Scientist: A helical phenylalanine sits amid the site on our target, bacterial coenzyme PQQ synthesis protein D (PqqD). The binder is an antibody Fv.

The target sequence is MSKLNSLAISENGFIFKPSTGESFTTNEIGLLIISFLKQGKTADEIINEITKEFDVDAISAGRDLYEYLDFLKREKMLD

The starting design is VH: QITLKESGPTLVKPTQTLTLTCTFSGFSPTTGYRGDSWIRQPPGKALEWLALIGAGGMTANNPSLKSRLTVTKDTSKNQVVLTMTNMDPVDTATYYCARNEGDIGFAYWGQGTLVTVSS VL: DIQMTQSPSSLSTSVGDRVTITCRASQGIDDDLAWYQQKPGKAPKLLIYEASSLQSGVASRFSGSGSGTDFTFTISSLQPEDVATYFCQQYDLSSRTFGQGTKLEIK

In silico complex, binder last:
Amino acid sequence: MSKLNSLAISENGFIFKPSTGESFTTNEIGLLIISFLKQGKTADEIINEITKEFDVDAISAGRDLYEYLDFLKREKMLD
Amino acid sequence: QITLKESGPTLVKPTQTLTLTCTFSGFSPTTGYRGDSWIRQPPGKALEWLALIGAGGMTANNPSLKSRLTVTKDTSKNQVVLTMTNMDPVDTATYYCARNEGDIGFAYWGQGTLVTVSS
Amino acid sequence: DIQMTQSPSSLSTSVGDRVTITCRASQGIDDDLAWYQQKPGKAPKLLIYEASSLQSGVASRFSGSGSGTDFTFTISSLQPEDVATYFCQQYDLSSRTFGQGTKLEIK
């Protein structure tokens, strides 16, 4: 939560980590997931929103979401 | 257990764009994946990390090179692709792909491919 | 970026000797440090991760220690096959920086 809120994020998918000065780029889905996490949405709510917006089933969206959350935690972007 | 193999041209001319492909085999992507990186080593010199691509399409580039580097992933082909623009003779190096798992660092490396940049 | 400084740059010693190589980070990296062995013409091979954990299949004469900024790599009894260049590497930040390497030779 606090780590995620400290990121500086642009609409183009650019991410800046002020604590380290590191920069990252993510895609449309990655940016959308971060915005939903900042809104406090649950994993189920995020999966539902992804399946509405993209041509992907709920099982695949769920697998990709949890892989992304784990990646964010390991890169110290998510608590 | 997993095998990584770099492929692409071994000779490029100055100003040309380099495209290298890393192909993975024997891999199970559901365990411990932390992303894939490109790393280069000029002859007789230190290793230099170039770029990372991870989950959610997230990428990070070496800041000294970031405008020259693009990394993409094709999961259906088990491939990661590096594109590096405006090649110069100082970019002559062996290029490796490597995979991070868990908190282990680079446990798996390709054999490397030497790319020579000369007229 | 986190700079990684290795010492010494090269080392020549005898079979059976204890070898010590140090690595210093320009800022704290907890234990997010790996050690690699690289032989000529080969890709690096991971030996030690998380500063002190031995990778599977790596001989027990290799060890590592340290946390924060100061790290040490040790070969307890040098063997002929250990002739190589050794690198430390931090992975605390996404920009995975490497030390400049230590070339190890046998007298």

Colleague: That is F71, initially contacted by H:A55 and H:M58 of CDR-H2. H: and L: mark the binder's heavy and light chains, target residues have no prefix, and numbering is sequential along each chain. All structures and binding changes here are computed, not measured in a lab.

Scientist: In CDR-H2, H:G57 grazes T25, T26 and N27, while H:T59 pairs backbones with T25. Would H:G57T with H:T59Y strengthen the predicted grip?

Colleague: No, it weakens greatly, so the starting design remains our baseline. No reliable pose emerges, leaving the cause unclear.

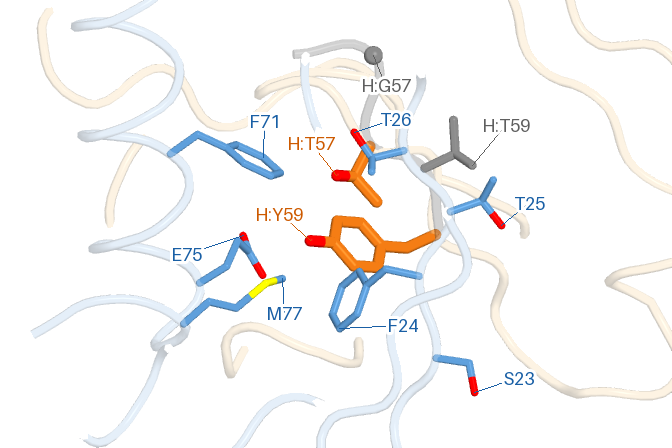
H:G57T and H:T59Y are overlaid on the earlier pose near F24, T25 and T26, with old side chains gray, new ones orange and target residues blue. Only one of the repeated predictions is pictured each time, with dashes for its possible hydrogen bonds; the text counts only contacts that most of the models share.

Scientist: H:G56 hydrogen-bonds to T26 through its backbone, and L:D32 in CDR-L1 forms a salt bridge with K76. Up, down or flat after H:G56M and L:D32E?

Colleague: Up, in the prediction, making this the baseline. H:M56 adds backbone bonds to N27 and lies against I29, G30, D64 and Y68, while L:E32 keeps the bridge. Nearby, H:M58 reaches L72, and L:D92 gains a backbone bond to K76. Methionine plausibly covers surface that glycine leaves bare, though neither substitution is isolated.

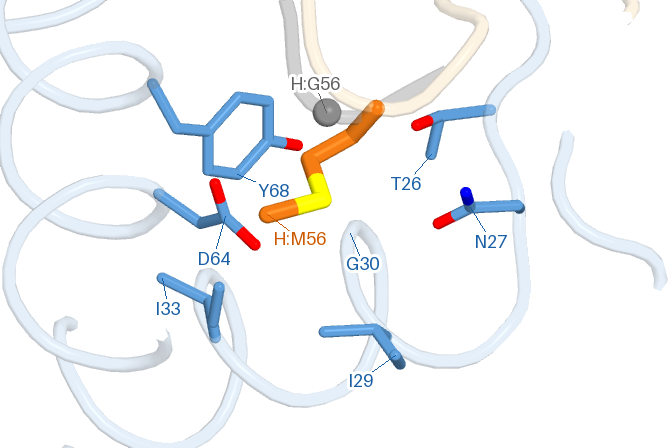
H:G56M is shown among N27, I29, G30, D64 and Y68.

Scientist: H:M56G removes that methionine, and L:D92Y replaces a CDR-L3 aspartate bridging to K76. Does predicted binding go down?

Colleague: No, it stays about level, and the baseline stands. H:G56 retains only its T26 bond, while L:Y92 rests against K76 and keeps the backbone bond. Either the tyrosine offsets the loss, or methionine matters less than its contacts suggest.

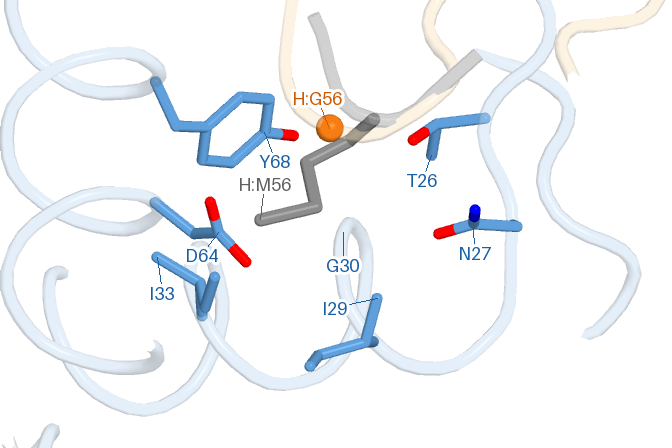
H:M56G is shown beside T26, N27, I29 and Y68.

Scientist: H:G102 in CDR-H3 brushes R74. L:S94 in CDR-L3 contacts F24 and hydrogen-bonds to E22 and E75. H:G102D with L:S94R: keep or toss?

Colleague: Toss; modelled binding is far worse, with no dependable placement on the target. Arginine may be too bulky beside F24 despite the nearby acids, but the aspartate could also be responsible.

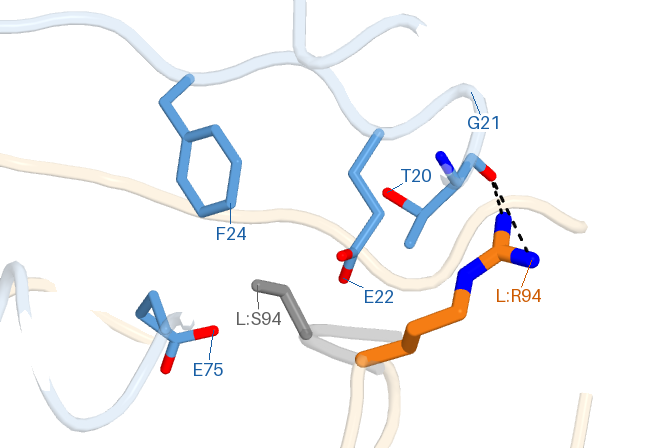
L:S94R is shown near E22, F24 and E75.

Scientist: H:M58 nestles among F24, T26, Y68, F71, L72 and M77, and L:L93 in CDR-L3 meets T20 and E22. Suppose H:M58F and L:L93S are introduced. What happens?

Colleague: Little change is predicted, so neither is carried forward. H:F58 loses T26 and Y68 but holds the rest, and L:S93 only skims E22. This hydrophobic patch seems to accept a ring as well as a flexible chain.

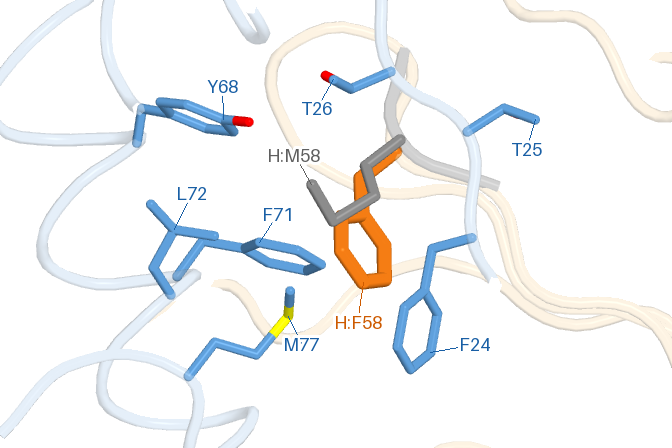
H:M58F is shown among F24, F71, L72 and M77.

Scientist: H:G35 in CDR-H1 hardly reaches F71, and L:S94 still meets E22, F24 and E75. Would H:G35A with L:S94V tighten the grip?

Colleague: Yes, predicted binding strengthens, and this variant becomes the baseline. H:A35 still only grazes F71. L:V94 loses the E75 bond but keeps its backbone bond to E22 and packs against E22 and F24. H:Y33 gains F71 and R74, and H:G32 bonds to D70, while H:R34, H:A55 and H:M58 shed some packing. The gain may reflect a nonpolar neighbor for F24, a resettled CDR-H1, or both.

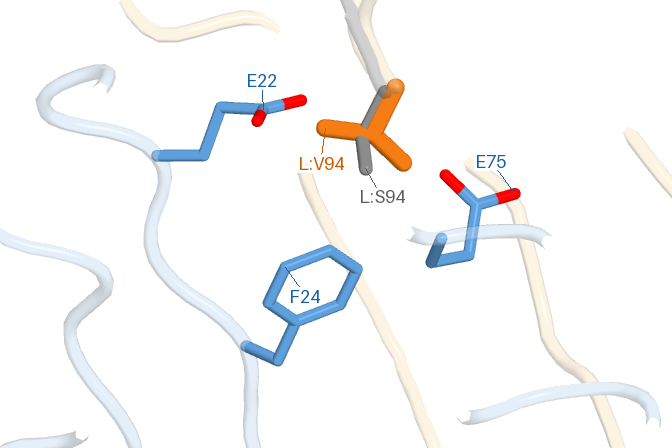
L:S94V is shown with E22, F24 and E75.

Scientist: H:Y33 now lies against F71, R74 and E75, hydrogen-bonding to E75. H:T59 pairs with T25, and H:G102 brushes R74. Up, down or flat after H:Y33T, H:T59V and H:G102D?

Colleague: Sharply down, as computed, so all are dropped. H:T33 keeps only F71, and H:G32 loses its D70 bond, while H:V59 and H:D102 preserve the earlier contacts. Losing the aromatic ring is a plausible cause, although H:G102D also appears in an earlier steep decline.

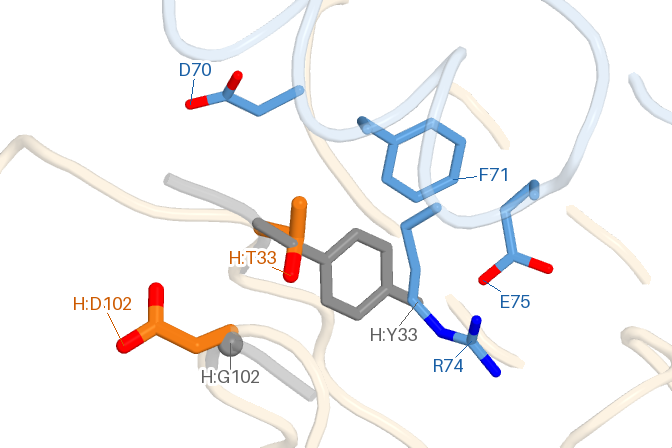
H:Y33T and H:G102D are shown near D70, F71, R74 and E75.

Scientist: H:G32 bonds to D70 through its backbone, H:G54 skims F71, and H:G57 grazes T25 through N27. After H:G32T, H:G54A and H:G57D, does predicted binding go down?

Colleague: No, it goes up instead, giving a new baseline. H:T32 loses the D70 bond, but H:A54 settles against F71, H:D57 meets N27, and H:R34 gains a salt bridge with E67. Replacing glycines may fill small gaps and stiffen the loops, though the credit cannot be divided.

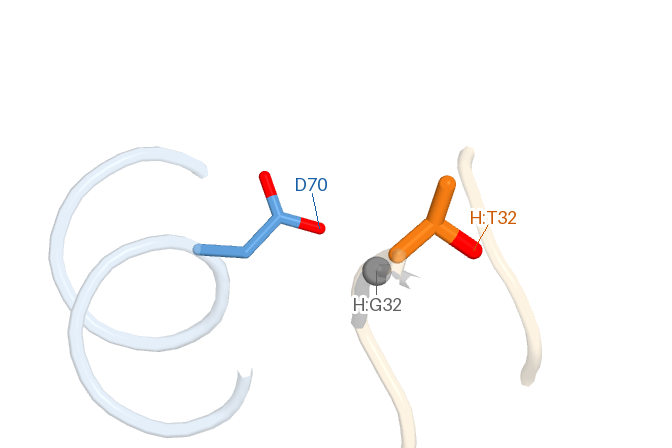
H:G32T is shown beside D70.

Scientist: H:L52 in CDR-H2 contacts F71, L:L93 meets T20 and E22, and L:V94 meets E22 and F24. H:L52I, L:L93I and L:V94T: keep or toss?

Colleague: Either; expected binding hardly moves, so the baseline stays. Both isoleucines preserve the leucines' contacts. L:T94 trades E22 packing for an E75 hydrogen bond, L:S95 gains a backbone bond to E22, and H:D57 loses N27. These small exchanges may cancel.

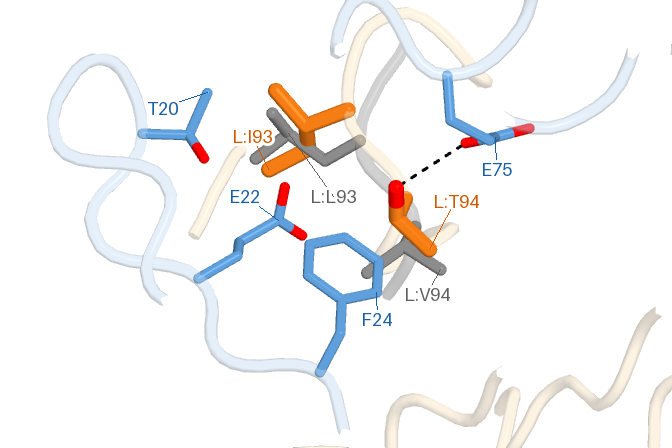
L:V94T and L:L93I are shown with T20, E22, F24 and E75.

Scientist: H:Y33 engages D70, F71, R74 and E75, and H:R34 bridges to E67. Suppose H:Y33I and H:R34Y go in. What becomes of binding?

Colleague: Probably little change, by the prediction, and neither is adopted. H:I33 merely brushes E67, but H:Y34 takes over the packing against F71 and R74 and the E75 hydrogen bond. Apparently either position can supply the tyrosine.

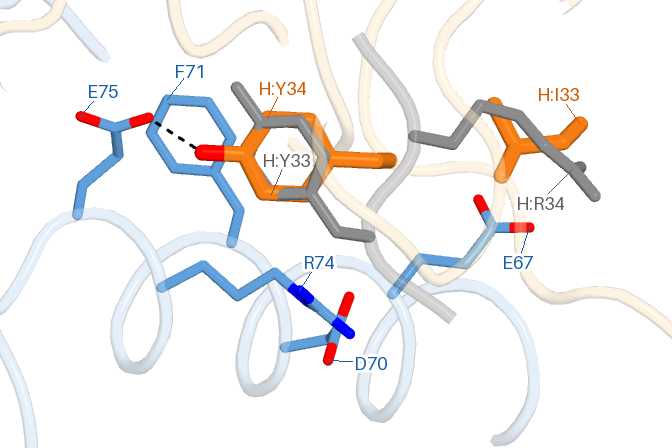
H:R34Y and H:Y33I are shown near E67, F71, R74 and E75.

Scientist: H:A55 sits against E67 and Y68, and H:D103 in CDR-H3 against R74. Would H:A55F with H:D103Y strengthen the hold?

Colleague: No, the modelled hold is much weaker, so both are discarded. H:F55 contacts D64 and Y68, H:Y103 still meets R74, and H:A35 loses the F71 packing it has in this baseline. The larger rings may displace the loops, but the contacts don't clearly explain so large a fall.

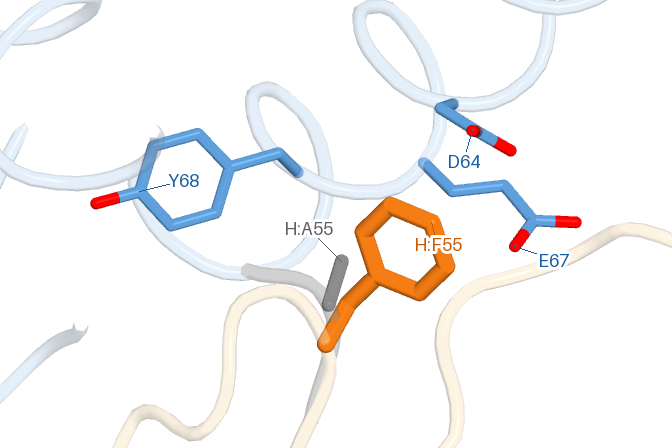
H:A55F is shown with D64, E67 and Y68.

Scientist: H:M56 covers I29, G30, I33, D64 and Y68, L:E32 bridges to K76, and L:L93 meets T20 and E22. Up, down or flat after H:M56W, L:E32V and L:L93Y?

Colleague: Flat, as predicted, leaving the baseline unchanged. H:W56 keeps methionine's contacts, adds A61 and hydrogen-bonds to the D64 backbone. L:V32 loses the bridge, and L:Y93 holds only T20. There seems to be room for tryptophan, with any benefit perhaps offset by the light-chain losses.

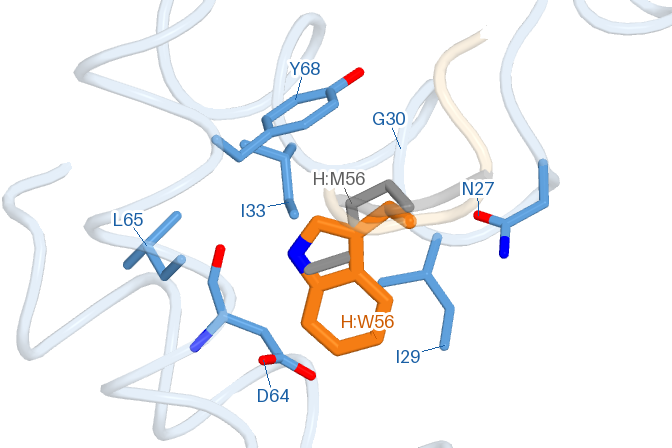
H:M56W is shown among I29, G30, I33, D64 and Y68.

Scientist: H:T32 lightly touches E67 and D70, and L:E32 has its K76 bridge. Does predicted binding drop after H:T32N and L:E32Y?

Colleague: No, it stays about level, and the baseline holds. H:N32 remains peripheral, while L:Y32 leans on K76. A ring along lysine's hydrocarbon chain may stand in for the charge pair.

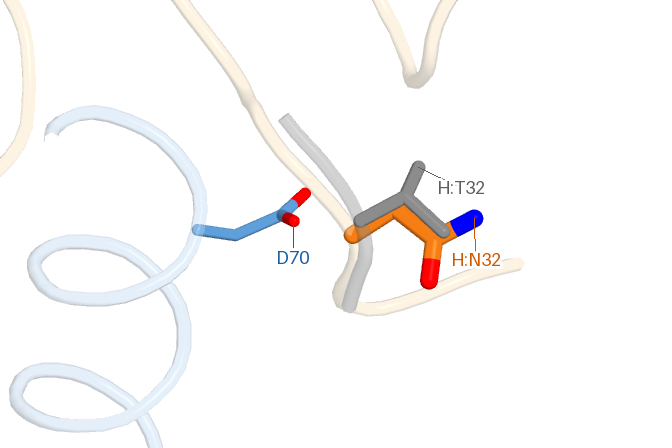
H:T32N is shown beside D70.

Scientist: Take that lightly engaged H:T32 again, with H:L52, which contacts F71. H:T32N with H:L52I: keep or toss?

Colleague: Either; computed binding is much the same, so the baseline continues. Here H:N32 contacts Y66 and D70, hydrogen-bonding to D70, while H:I52 eases away from F71. Both substitutions make different contacts in other variants, suggesting these interactions are marginal.

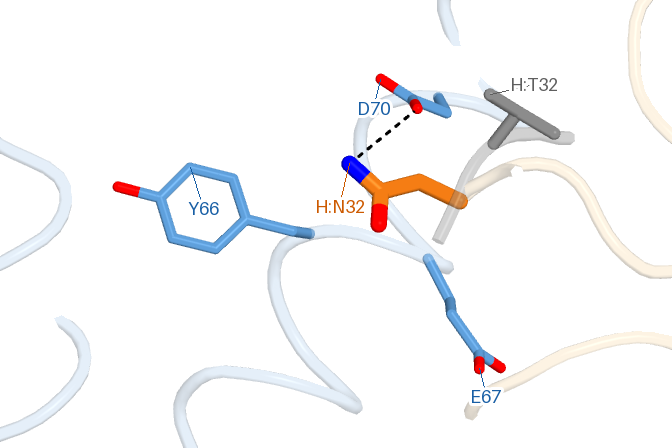
H:T32N is shown with Y66, E67 and D70.

Scientist: H:T32 skims E67 and D70, while H:T59 bonds to T25 through both backbone and side chain. Suppose they become H:T32V and H:T59Q. What follows?

Colleague: Hardly any change in expected binding, and neither is retained. H:V32 stays at the edge, and H:Q59 keeps only the backbone pairing, so threonine's hydroxyl looks dispensable there.

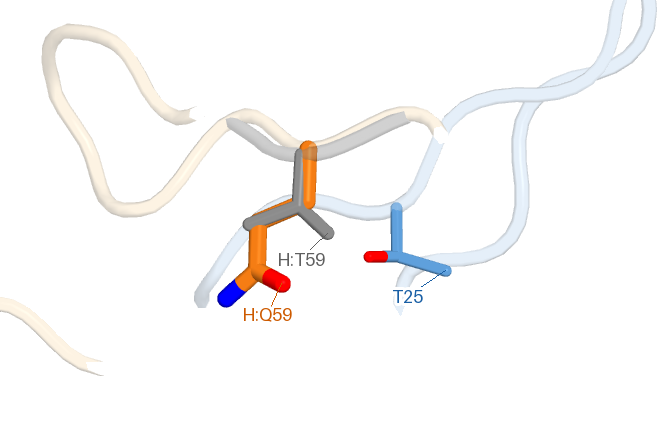
H:T59Q is shown beside T25.

Scientist: H:G102 brushes R74, and L:V94 rests against E22 and F24. Would H:G102K with L:V94T improve the grip?

Colleague: No, predicted binding stays roughly where it is, as does the baseline. H:K102 makes a backbone bond to R74, L:T94 again exchanges E22 packing for an E75 bond, and L:S95 bonds to E22. The new hydrogen bonds may only repay the cost of displacing water.

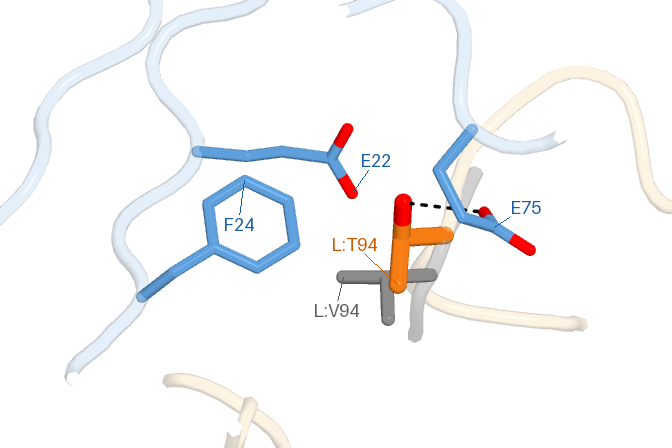
L:V94T is shown with E22, F24 and E75.

Scientist: H:D57 meets N27, H:M58 contacts I15, F24, T26, Y68 and F71, and L:R96 in CDR-L3 bridges to E75. After H:D57E, H:M58E and L:R96Y, does predicted binding go down?

Colleague: Yes, steeply, and the variant is set aside without a trustworthy pose. Putting charge into a hydrophobic patch and removing E75's salt-bridge partner are both plausible causes.

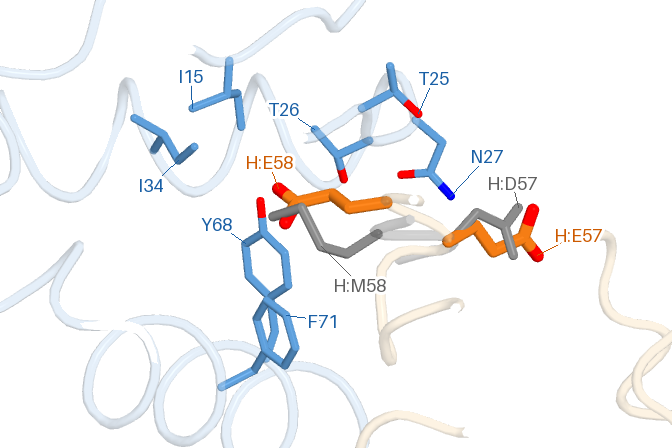
H:M58E and H:D57E are overlaid on the earlier pose near I15, T26, N27, Y68 and F71.

Scientist: Which design comes out best overall?

Colleague: The one carrying H:G32T, H:G35A, H:G54A, H:G56M, H:G57D, L:D32E and L:S94V. It is predicted to bind far better than the start, with a confidently modelled interface.

Its sequence is VH: QITLKESGPTLVKPTQTLTLTCTFSGFSPTTTYRADSWIRQPPGKALEWLALIAAMDMTANNPSLKSRLTVTKDTSKNQVVLTMTNMDPVDTATYYCARNEGDIGFAYWGQGTLVTVSS VL: DIQMTQSPSSLSTSVGDRVTITCRASQGIDDELAWYQQKPGKAPKLLIYEASSLQSGVASRFSGSGSGTDFTFTISSLQPEDVATYFCQQYDLVSRTFGQGTKLEIK

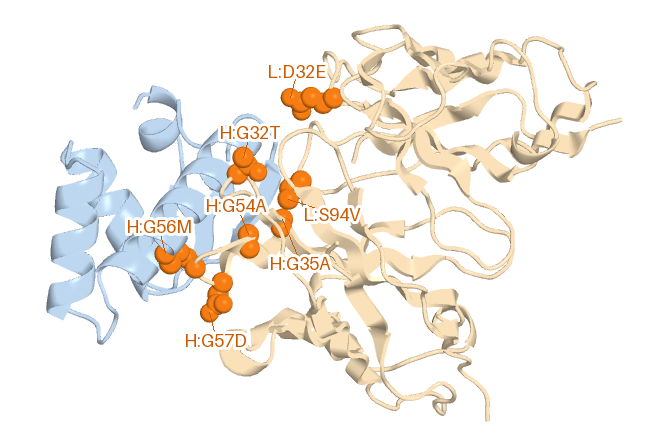
The whole final complex is shown with the target pale blue, the binder pale orange and side chains differing from the start as orange spheres.

Scientist: So what does this target want from a binder?

Colleague: The predictions favor close nonpolar packing around F71, Y68 and F24, largely from CDR-H2. That means small side chains at H:35, H:54 and H:55, methionine or phenylalanine at H:58, and probably a large hydrophobic residue at H:56. Backbone bonds from H:56 and H:59 secure T25 through N27. A tyrosine at H:33 or H:34 covers F71 and R74 and bonds to E75. On the light chain, valine or threonine suits L:94, L:R96 pairs with E75, and K76 accepts an acid or a tyrosine at L:32 or L:92. H:32 and L:93 are permissive.

Because the substitutions come in groups, the warnings are inferences. The predictions disfavor variants that remove the CDR-H1 tyrosine without replacing it, put aspartate at H:102 or arginine at L:94, or place charge at H:58 while losing L:R96. The same goes for H:G57T with H:T59Y, and for aromatic rings at both H:55 and H:103.